A nanobody bound at this site on a tautomerase family protein from Pseudonocardiaceae has to cover a chemically mixed surface. Two helical stretches and their adjoining loops present proline, alanine and methionine alongside charged side chains, so nonpolar and polar groups must be accommodated close together.

The target sequence was: MPFVRITLSTDRPEPMRAAVAEGVRSALVSALGVPPDDRFQIVDAQPASAFHVDRHFLDGDRRDPVVVEITLTRGRTREMKLALYQAVVANLSEAGVRPDDVLILLRETEREDWSLGGGKMQLLDEDLIRKYGWSPAQD

The starting nanobody was: QVQLQESGGGLVQAGGSLRLSCAVSGIAVSAAANYWYRQAPGKQRELVAIILLDGKAFYADSAKGRFTISRDNTKNTVYLQMDNLKPEDTAVYYCNARKGYVQYWGQGTQVTVSS

Structure prediction before any mutation:
Amino acid sequence: MPFVRITLSTDRPEPMRAAVAEGVRSALVSALGVPPDDRFQIVDAQPASAFHVDRHFLDGDRRDPVVVEITLTRGRTREMKLALYQAVVANLSEAGVRPDDVLILLRETEREDWSLGGGKMQLLDEDLIRKYGWSPAQD
Amino acid sequence: QVQLQESGGGLVQAGGSLRLSCAVSGIAVSAAANYWYRQAPGKQRELVAIILLDGKAFYADSAKGRFTISRDNTKNTVYLQMDNLKPEDTAVYYCNARKGYVQYWGQGTQVTVSS
Repeated sequence: MPFVRITLSTDRPEPMRAAVAEGVRSALVSALGVPPDDRFQIVDAQPASAFHVDRHFLDGDRRDPVVVEITLTRGRTREMKLALYQAVVANLSEAGVRPDDVLILLRETEREDWSLGGGKMQLLDEDLIRKYGWSPAQD
Repeated sequence: QVQLQESGGGLVQAGGSLRLSCAVSGIAVSAAANYWYRQAPGKQRELVAIILLDGKAFYADSAKGRFTISRDNTKNTVYLQMDNLKPEDTAVYYCNARKGYVQYWGQGTQVTVSS
């Protein structure tokens, strides 16, 4: 059940922005086994002037940044996280995003940190866990 | 060497259809993301459609519902089916292939839509 926020400039054409969002969804499927239709994303297109990013940090070259923030439950290994980052970069390159432009922040949370409607903690509900086959990670 | 060659442009009346072809040599179309751009006189080149490696396609708002990007891996060719054409679709259309960080461009084909 990852929640994704993608921030990128309005200088990127709309079909490229849509392809970026699909690229992140596909990376979550391939690297983490997220169900294909489990998609919660906000694409936040901002003027290029709103981006204050150190262009050459770590000897990189960040010309038109794409910031990918992914919030998910705890339980993935370091190796799975690396595979996710690499899949995101590879998929976004198909949409014309340079690797140095991709910034990824992964935020791990506990199941109790999620309320997915009605003020309820659905990720702790045993009937819903069984119904949707959610991983028992962090048991 | 990688080469892209567009064909299928021409003059068509408004409401008509055209299918553009982009014959690719030197790489497999299945190994690249493929794009169609267009450039009208006096305007900047604009992205019209993308087809990703897995076959998913995305379109500019001006093209949604009227244009379809596709590819034929056996002919190593990318297509743009353009239906319900309008005078504002008049432009030179360019195909583009992206493999890794390298882009390959065709020479363009003229599409003219008369009212």

All structures and binding effects described here were predicted by computation, and none was measured.

In the starting model, the binder's CDR2 and nearby framework lay against the target stretch from Pro13 to Arg25. Residues from all three CDRs met a second stretch, from target Ser93 to Pro99. Each variant was made from the best design so far, called the reference, and compared with it. Residues are numbered sequentially along each chain, not by an antibody scheme.

The first mutation, Arg98Gln, replaced a binder CDR3 arginine that rested against target Gly96. With this change, the prediction left the reference as the far better binder. The variant could not be placed on the target with confidence, so its contacts were unknown. Glutamine is shorter and uncharged, and the loss of either reach or positive charge may have mattered near target Glu94.

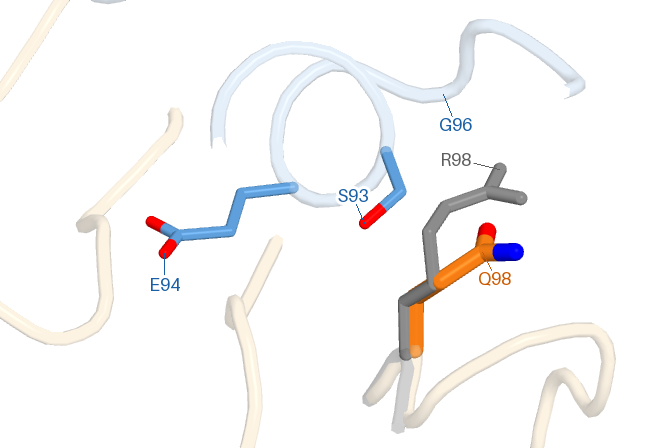
Arg98Gln is overlaid on the earlier design's pose, with the old side chain in gray, the new one in orange, and target Ser93, Glu94 and Gly96 in blue. Each close-up shows one of several predicted models, with close polar atoms joined by dashes; a bond that most other predictions lack is treated as absent in the text.

Val102Lys put a charge at a binder CDR3 position where valine had no consistent contact with the target. The mutation appeared to hurt predicted binding severely. No reliable bound arrangement emerged, and the contacts did not explain why. An indirect effect on the shape of CDR3 was one possibility.

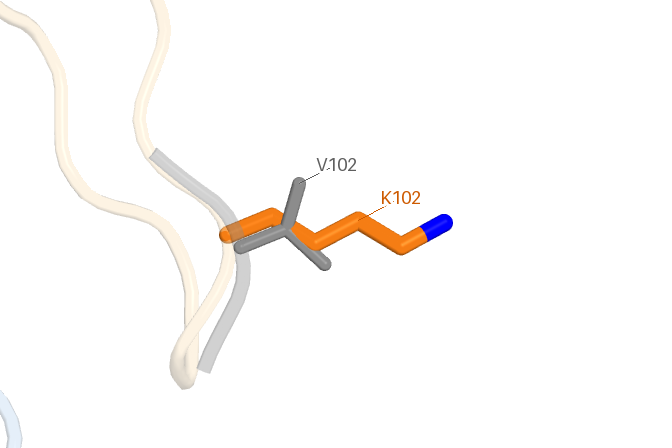
Val102Lys is shown with no target residue near enough to be drawn.

Phe58Val exchanged an aromatic ring in the binder's CDR2 for a small branched side chain. The ring had lain across target Pro15, Ala18, Ala19 and Glu22. Here the mutation sharply lowered computed binding, and the model gave no trustworthy placement. The two alanines leave a low, nonpolar patch on the helix, which a broad ring probably covered much better than valine could.

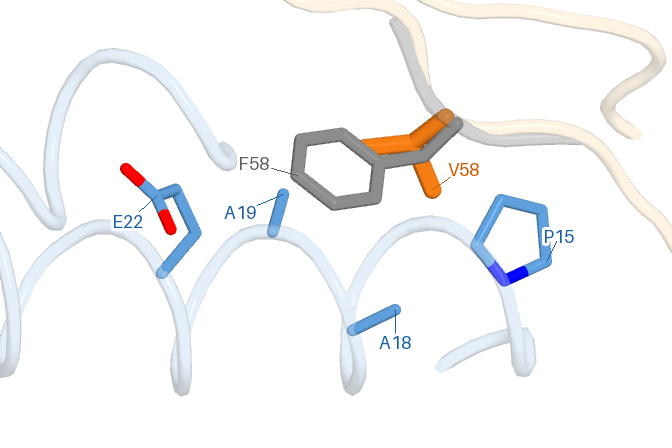
Phe58Val is overlaid on the earlier design's pose beside target Pro15, Ala18, Ala19 and Glu22.

Leu52Phe enlarged a binder CDR2 residue that touched both target stretches, at Ala19 and Glu94. Against the target, this form was predicted to perform far worse than the reference. Its position on the target was uncertain. Since phenylalanine is also hydrophobic, the likely difficulty was fitting a larger, rigid side chain between the two helices.

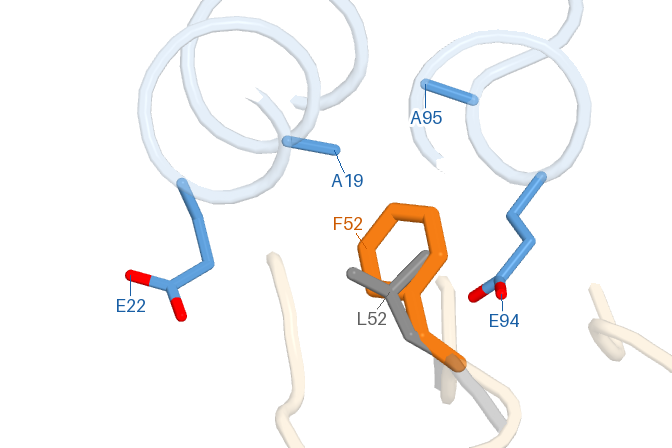
Leu52Phe is superimposed on the earlier design's pose with target Ala19, Glu22, Glu94 and Ala95.

Leu53Tyr changed the neighboring binder leucine, which lay against target Glu94 and hydrogen-bonded to it through its own backbone. Of the two designs, the better predicted binder was the reference, by a wide margin. No dependable complex was obtained for the variant. Tyrosine has the same backbone groups, but its bulkier side chain may have shifted the loop and disturbed the bond.

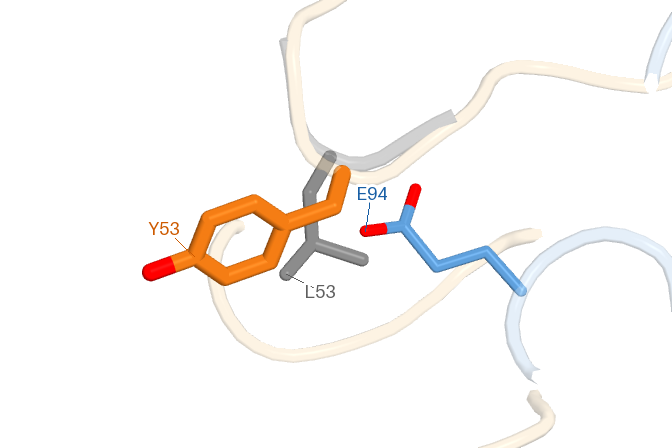
Leu53Tyr is overlaid on the earlier design's pose next to target Glu94.

Leu52Arg put a long, charged side chain in place of the binder leucine between target Ala19 and Glu94. The computed verdict was a large loss of binding. The model did not settle on a bound position, although target glutamates were nearby as possible partners for arginine. Together with Leu52Phe, this suggested that the space suited a moderately sized aliphatic side chain and tolerated larger ones poorly.

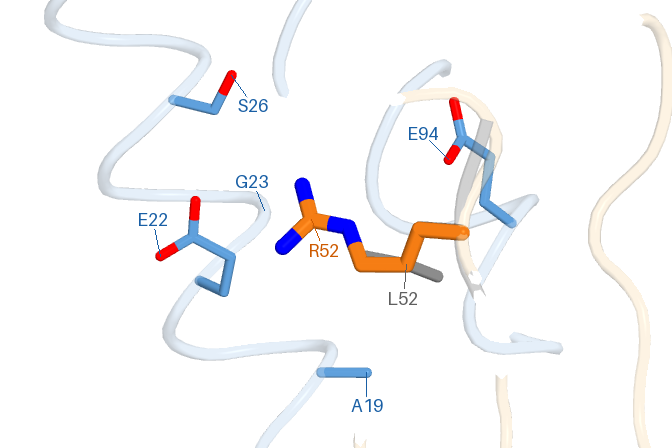
Leu52Arg is superimposed on the earlier design's pose among target Ala19, Glu22, Gly23, Ser26 and Glu94.

Gln103Glu turned an amide into an acid in the binder's CDR3, where the glutamine made no lasting target contact. With this mutation in place, the variant was predicted to outperform the reference. The glutamate made no lasting contact either, so the interface offered no direct explanation, and any effect on loop shape or overall charge remained conjecture. Gln103Glu was carried forward in the new reference.

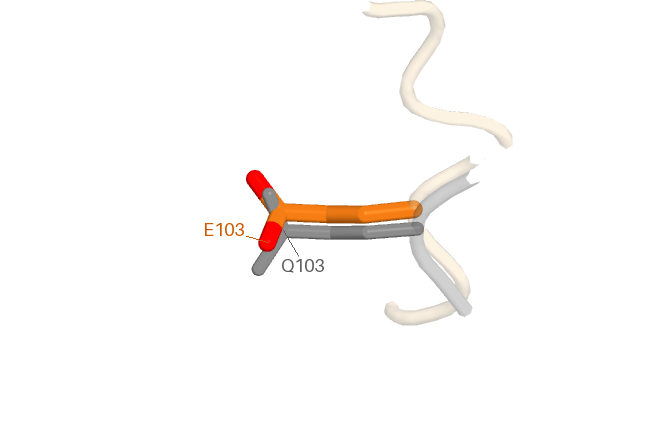
Gln103Glu is shown with no target residue within drawing distance.

Arg98Gln was then made on the Gln103Glu background, where binder Arg98 still touched target Gly96. The change seemed very harmful to modelled binding, and again no credible placement resulted. The same result on two backgrounds strengthened the inference that this arginine supplied more than its modest contact implied, perhaps through its charge or by supporting CDR3.

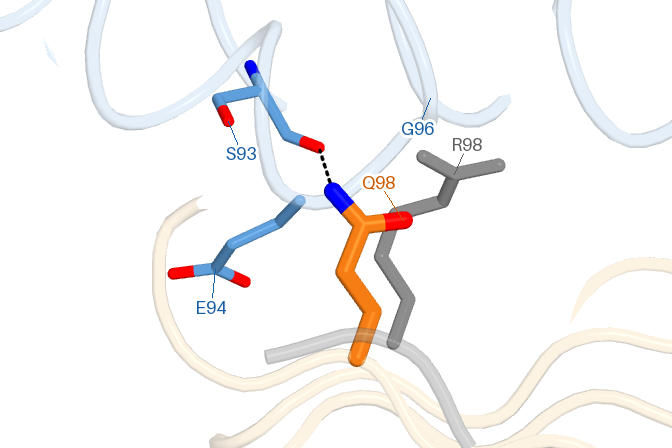
Arg98Gln is shown near target Ser93, Glu94 and Gly96.

Phe58Asn substituted a small polar amide for the binder ring that covered target Pro15, Ala18, Ala19 and Glu22. Here predicted binding fell far below that of the reference. The complex was too uncertain for contacts to be assigned. As with valine, the loss of a broad nonpolar face against the helix was a plausible cause.

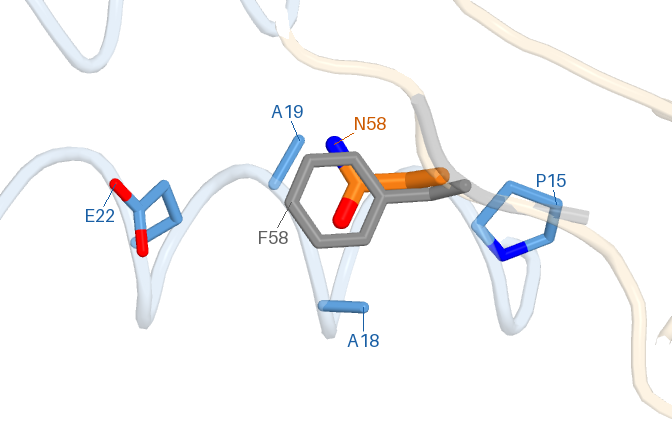
Phe58Asn is shown against target Pro15, Ala18, Ala19 and Glu22.

Tyr101Trp enlarged an aromatic residue in the binder's CDR3 that leaned on target Ser93 and Pro99. Against the target, the tryptophan form was expected to perform about on a par with the reference, and it was not kept. The new ring contacted target Gly96, Val97 and Arg98 instead (the target's own arginine, distinct from binder Arg98). One set of contacts had apparently been traded for another of similar worth.

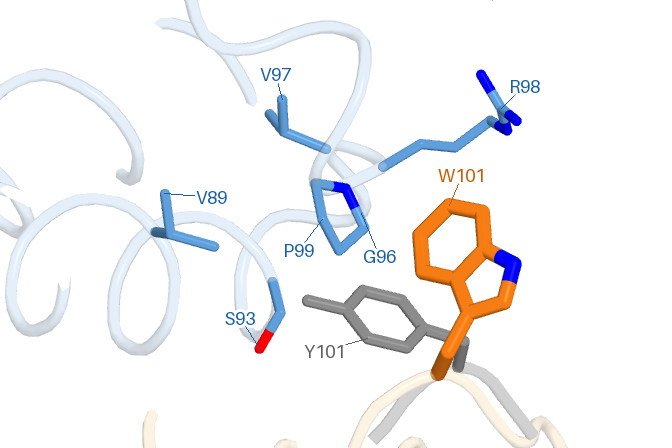
Tyr101Trp is shown with target Val89, Ser93, Gly96, Val97, Arg98 and Pro99.

Asp54Asn replaced a binder CDR2 aspartate that sat close to target Glu22, also an acid. Between the reference and this variant, the better predicted binder was the variant, by far. Asn54 formed a hydrogen bond to target Glu22, and binder Leu52 gained a contact with the same residue. The amide probably relieved repulsion between two carboxylates while supplying a hydrogen-bond donor of nearly unchanged size. The reference became Asp54Asn+Gln103Glu.

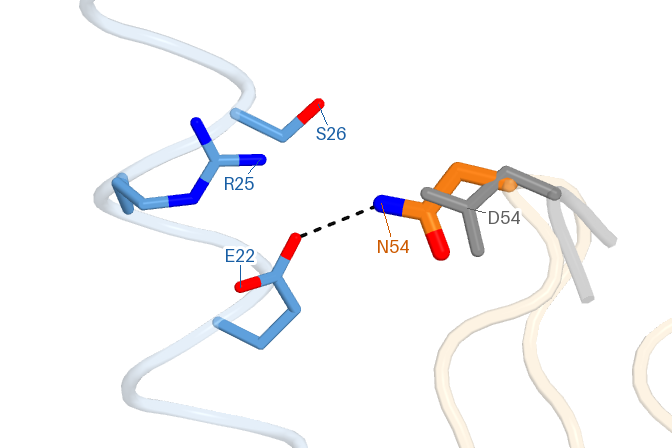
Asp54Asn is shown beside target Glu22, Arg25 and Ser26.

Phe58Tyr added a hydroxyl to the binder ring lying over target Pro15, Ala18, Ala19 and Glu22. The verdict on predicted binding was a loss. Tyrosine touched the same residues, but binder Leu52 lost its contact with target Glu94. The hydroxyl may have nudged CDR2 out of position, or been costly to strip of water beside a largely nonpolar patch.

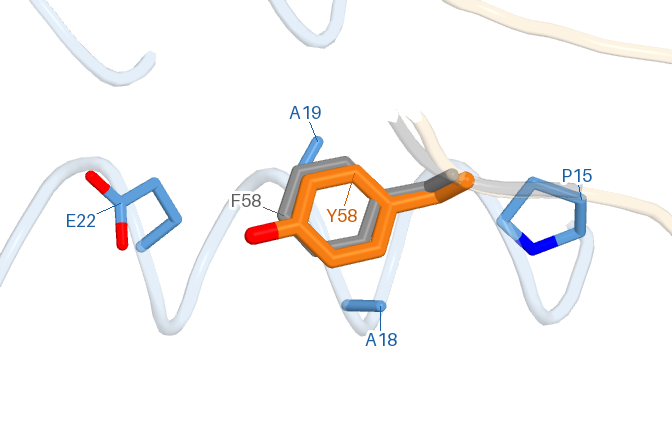
Phe58Tyr is shown over target Pro15, Ala18, Ala19 and Glu22.

Phe58Asn was repeated on the Asp54Asn+Gln103Glu reference, whose phenylalanine covered the same helical patch. With this mutation made, the reference remained the better binder in the prediction. This time contacts could be assigned: Asn58 touched target Pro15, Ala18 and Ala19 but no longer reached Glu22, while binder Ala60 picked up a contact with target Pro15. The penalty was milder than before, possibly because Asn54 helped to hold CDR2 in place, but the small amide still appeared unable to replace the ring.

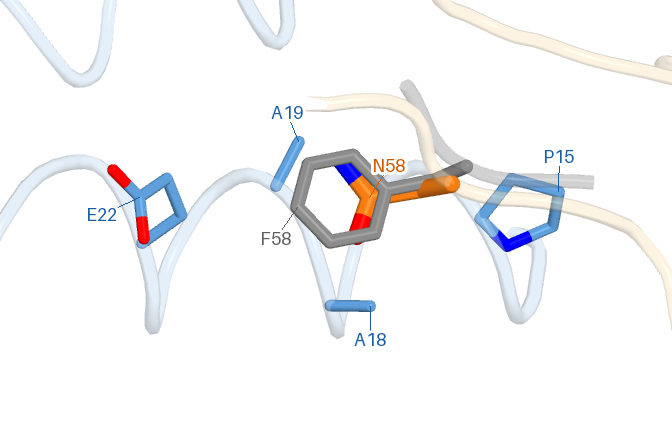
Phe58Asn is shown alongside target Pro15, Ala18, Ala19 and Glu22.

Lys56Arg exchanged one basic residue for another in the binder's CDR2. In the reference, the lysine lay against target Glu22 and near the positive charge of target Arg25. The swap seemed to matter little for computed binding, and lysine was retained. Arginine kept the Glu22 contact and formed a salt bridge there, but it was close to target Arg39 as well as Arg25. The added attraction and repulsion may have roughly cancelled.

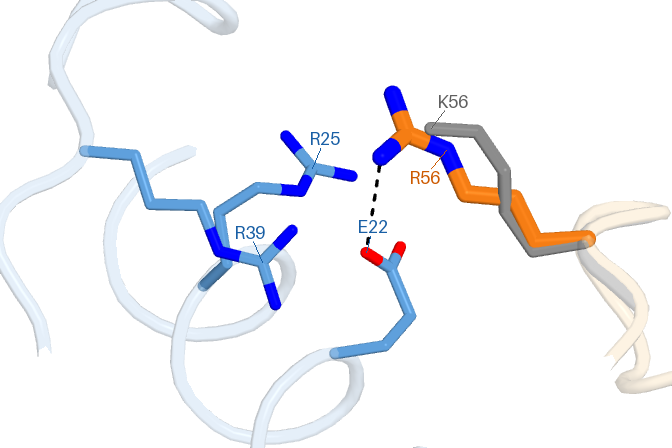
Lys56Arg is shown with target Glu22, Arg25 and Arg39.

Tyr101Leu put an aliphatic side chain in place of the binder tyrosine that touched target Ser93 and Pro99. Here predicted binding held about steady, and the reference was unchanged. Leucine contacted target Arg98 and Pro99. Since tyrosine, tryptophan and leucine fared similarly, this position probably needed neither an aromatic ring nor one exact set of contacts.

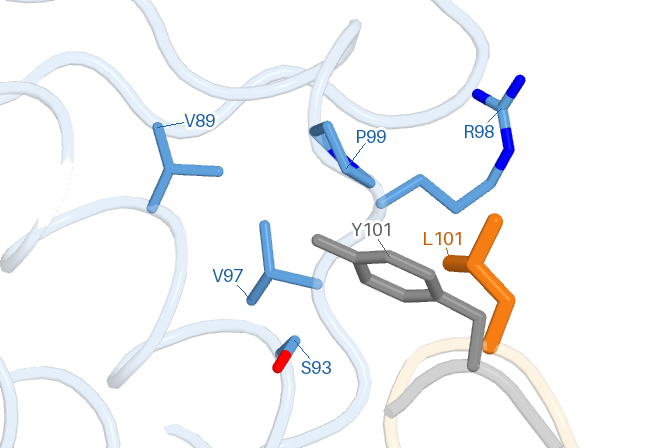
Tyr101Leu is shown with target Val89, Ser93, Val97, Arg98 and Pro99.

The best design overall was Asp54Asn+Gln103Glu. It was predicted to bind far better than the starting nanobody, and its interface was modelled with confidence.

Its sequence was: QVQLQESGGGLVQAGGSLRLSCAVSGIAVSAAANYWYRQAPGKQRELVAIILLNGKAFYADSAKGRFTISRDNTKNTVYLQMDNLKPEDTAVYYCNARKGYVEYWGQGTQVTVSS

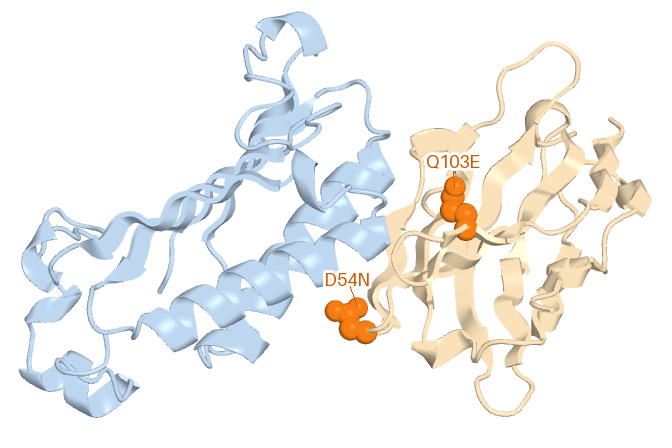
The whole final complex is shown with the target in pale blue, the binder in pale orange, and the side chains changed by Asp54Asn+Gln103Glu as orange spheres.

Taken together, the predictions favored a binder that covered the target's Pro15 to Glu22 helix with closely fitted nonpolar side chains and offered Glu22 a hydrogen-bond donor. In the binder's CDR2, that meant phenylalanine at 58, leucine at 52 to span target Ala19 and Glu94, leucine at 53 against Glu94, and neutral asparagine at 54. In CDR3 they favored arginine at 98, beside target Glu94 and Gly96. They also preferred valine to lysine at binder position 102 and glutamate to glutamine at 103, for reasons the contacts did not reveal. Binder Ala33, Tyr35, Leu47 and Ile50 contributed to the modelled interface but were never varied.

There was latitude at binder position 56, where lysine and arginine were comparable, and at 101, where tyrosine, tryptophan and leucine all served. The predictions argued against an acid at 54 facing target Glu22, larger side chains at 52 or 53, glutamine at 98, and a smaller or more polar residue in place of Phe58.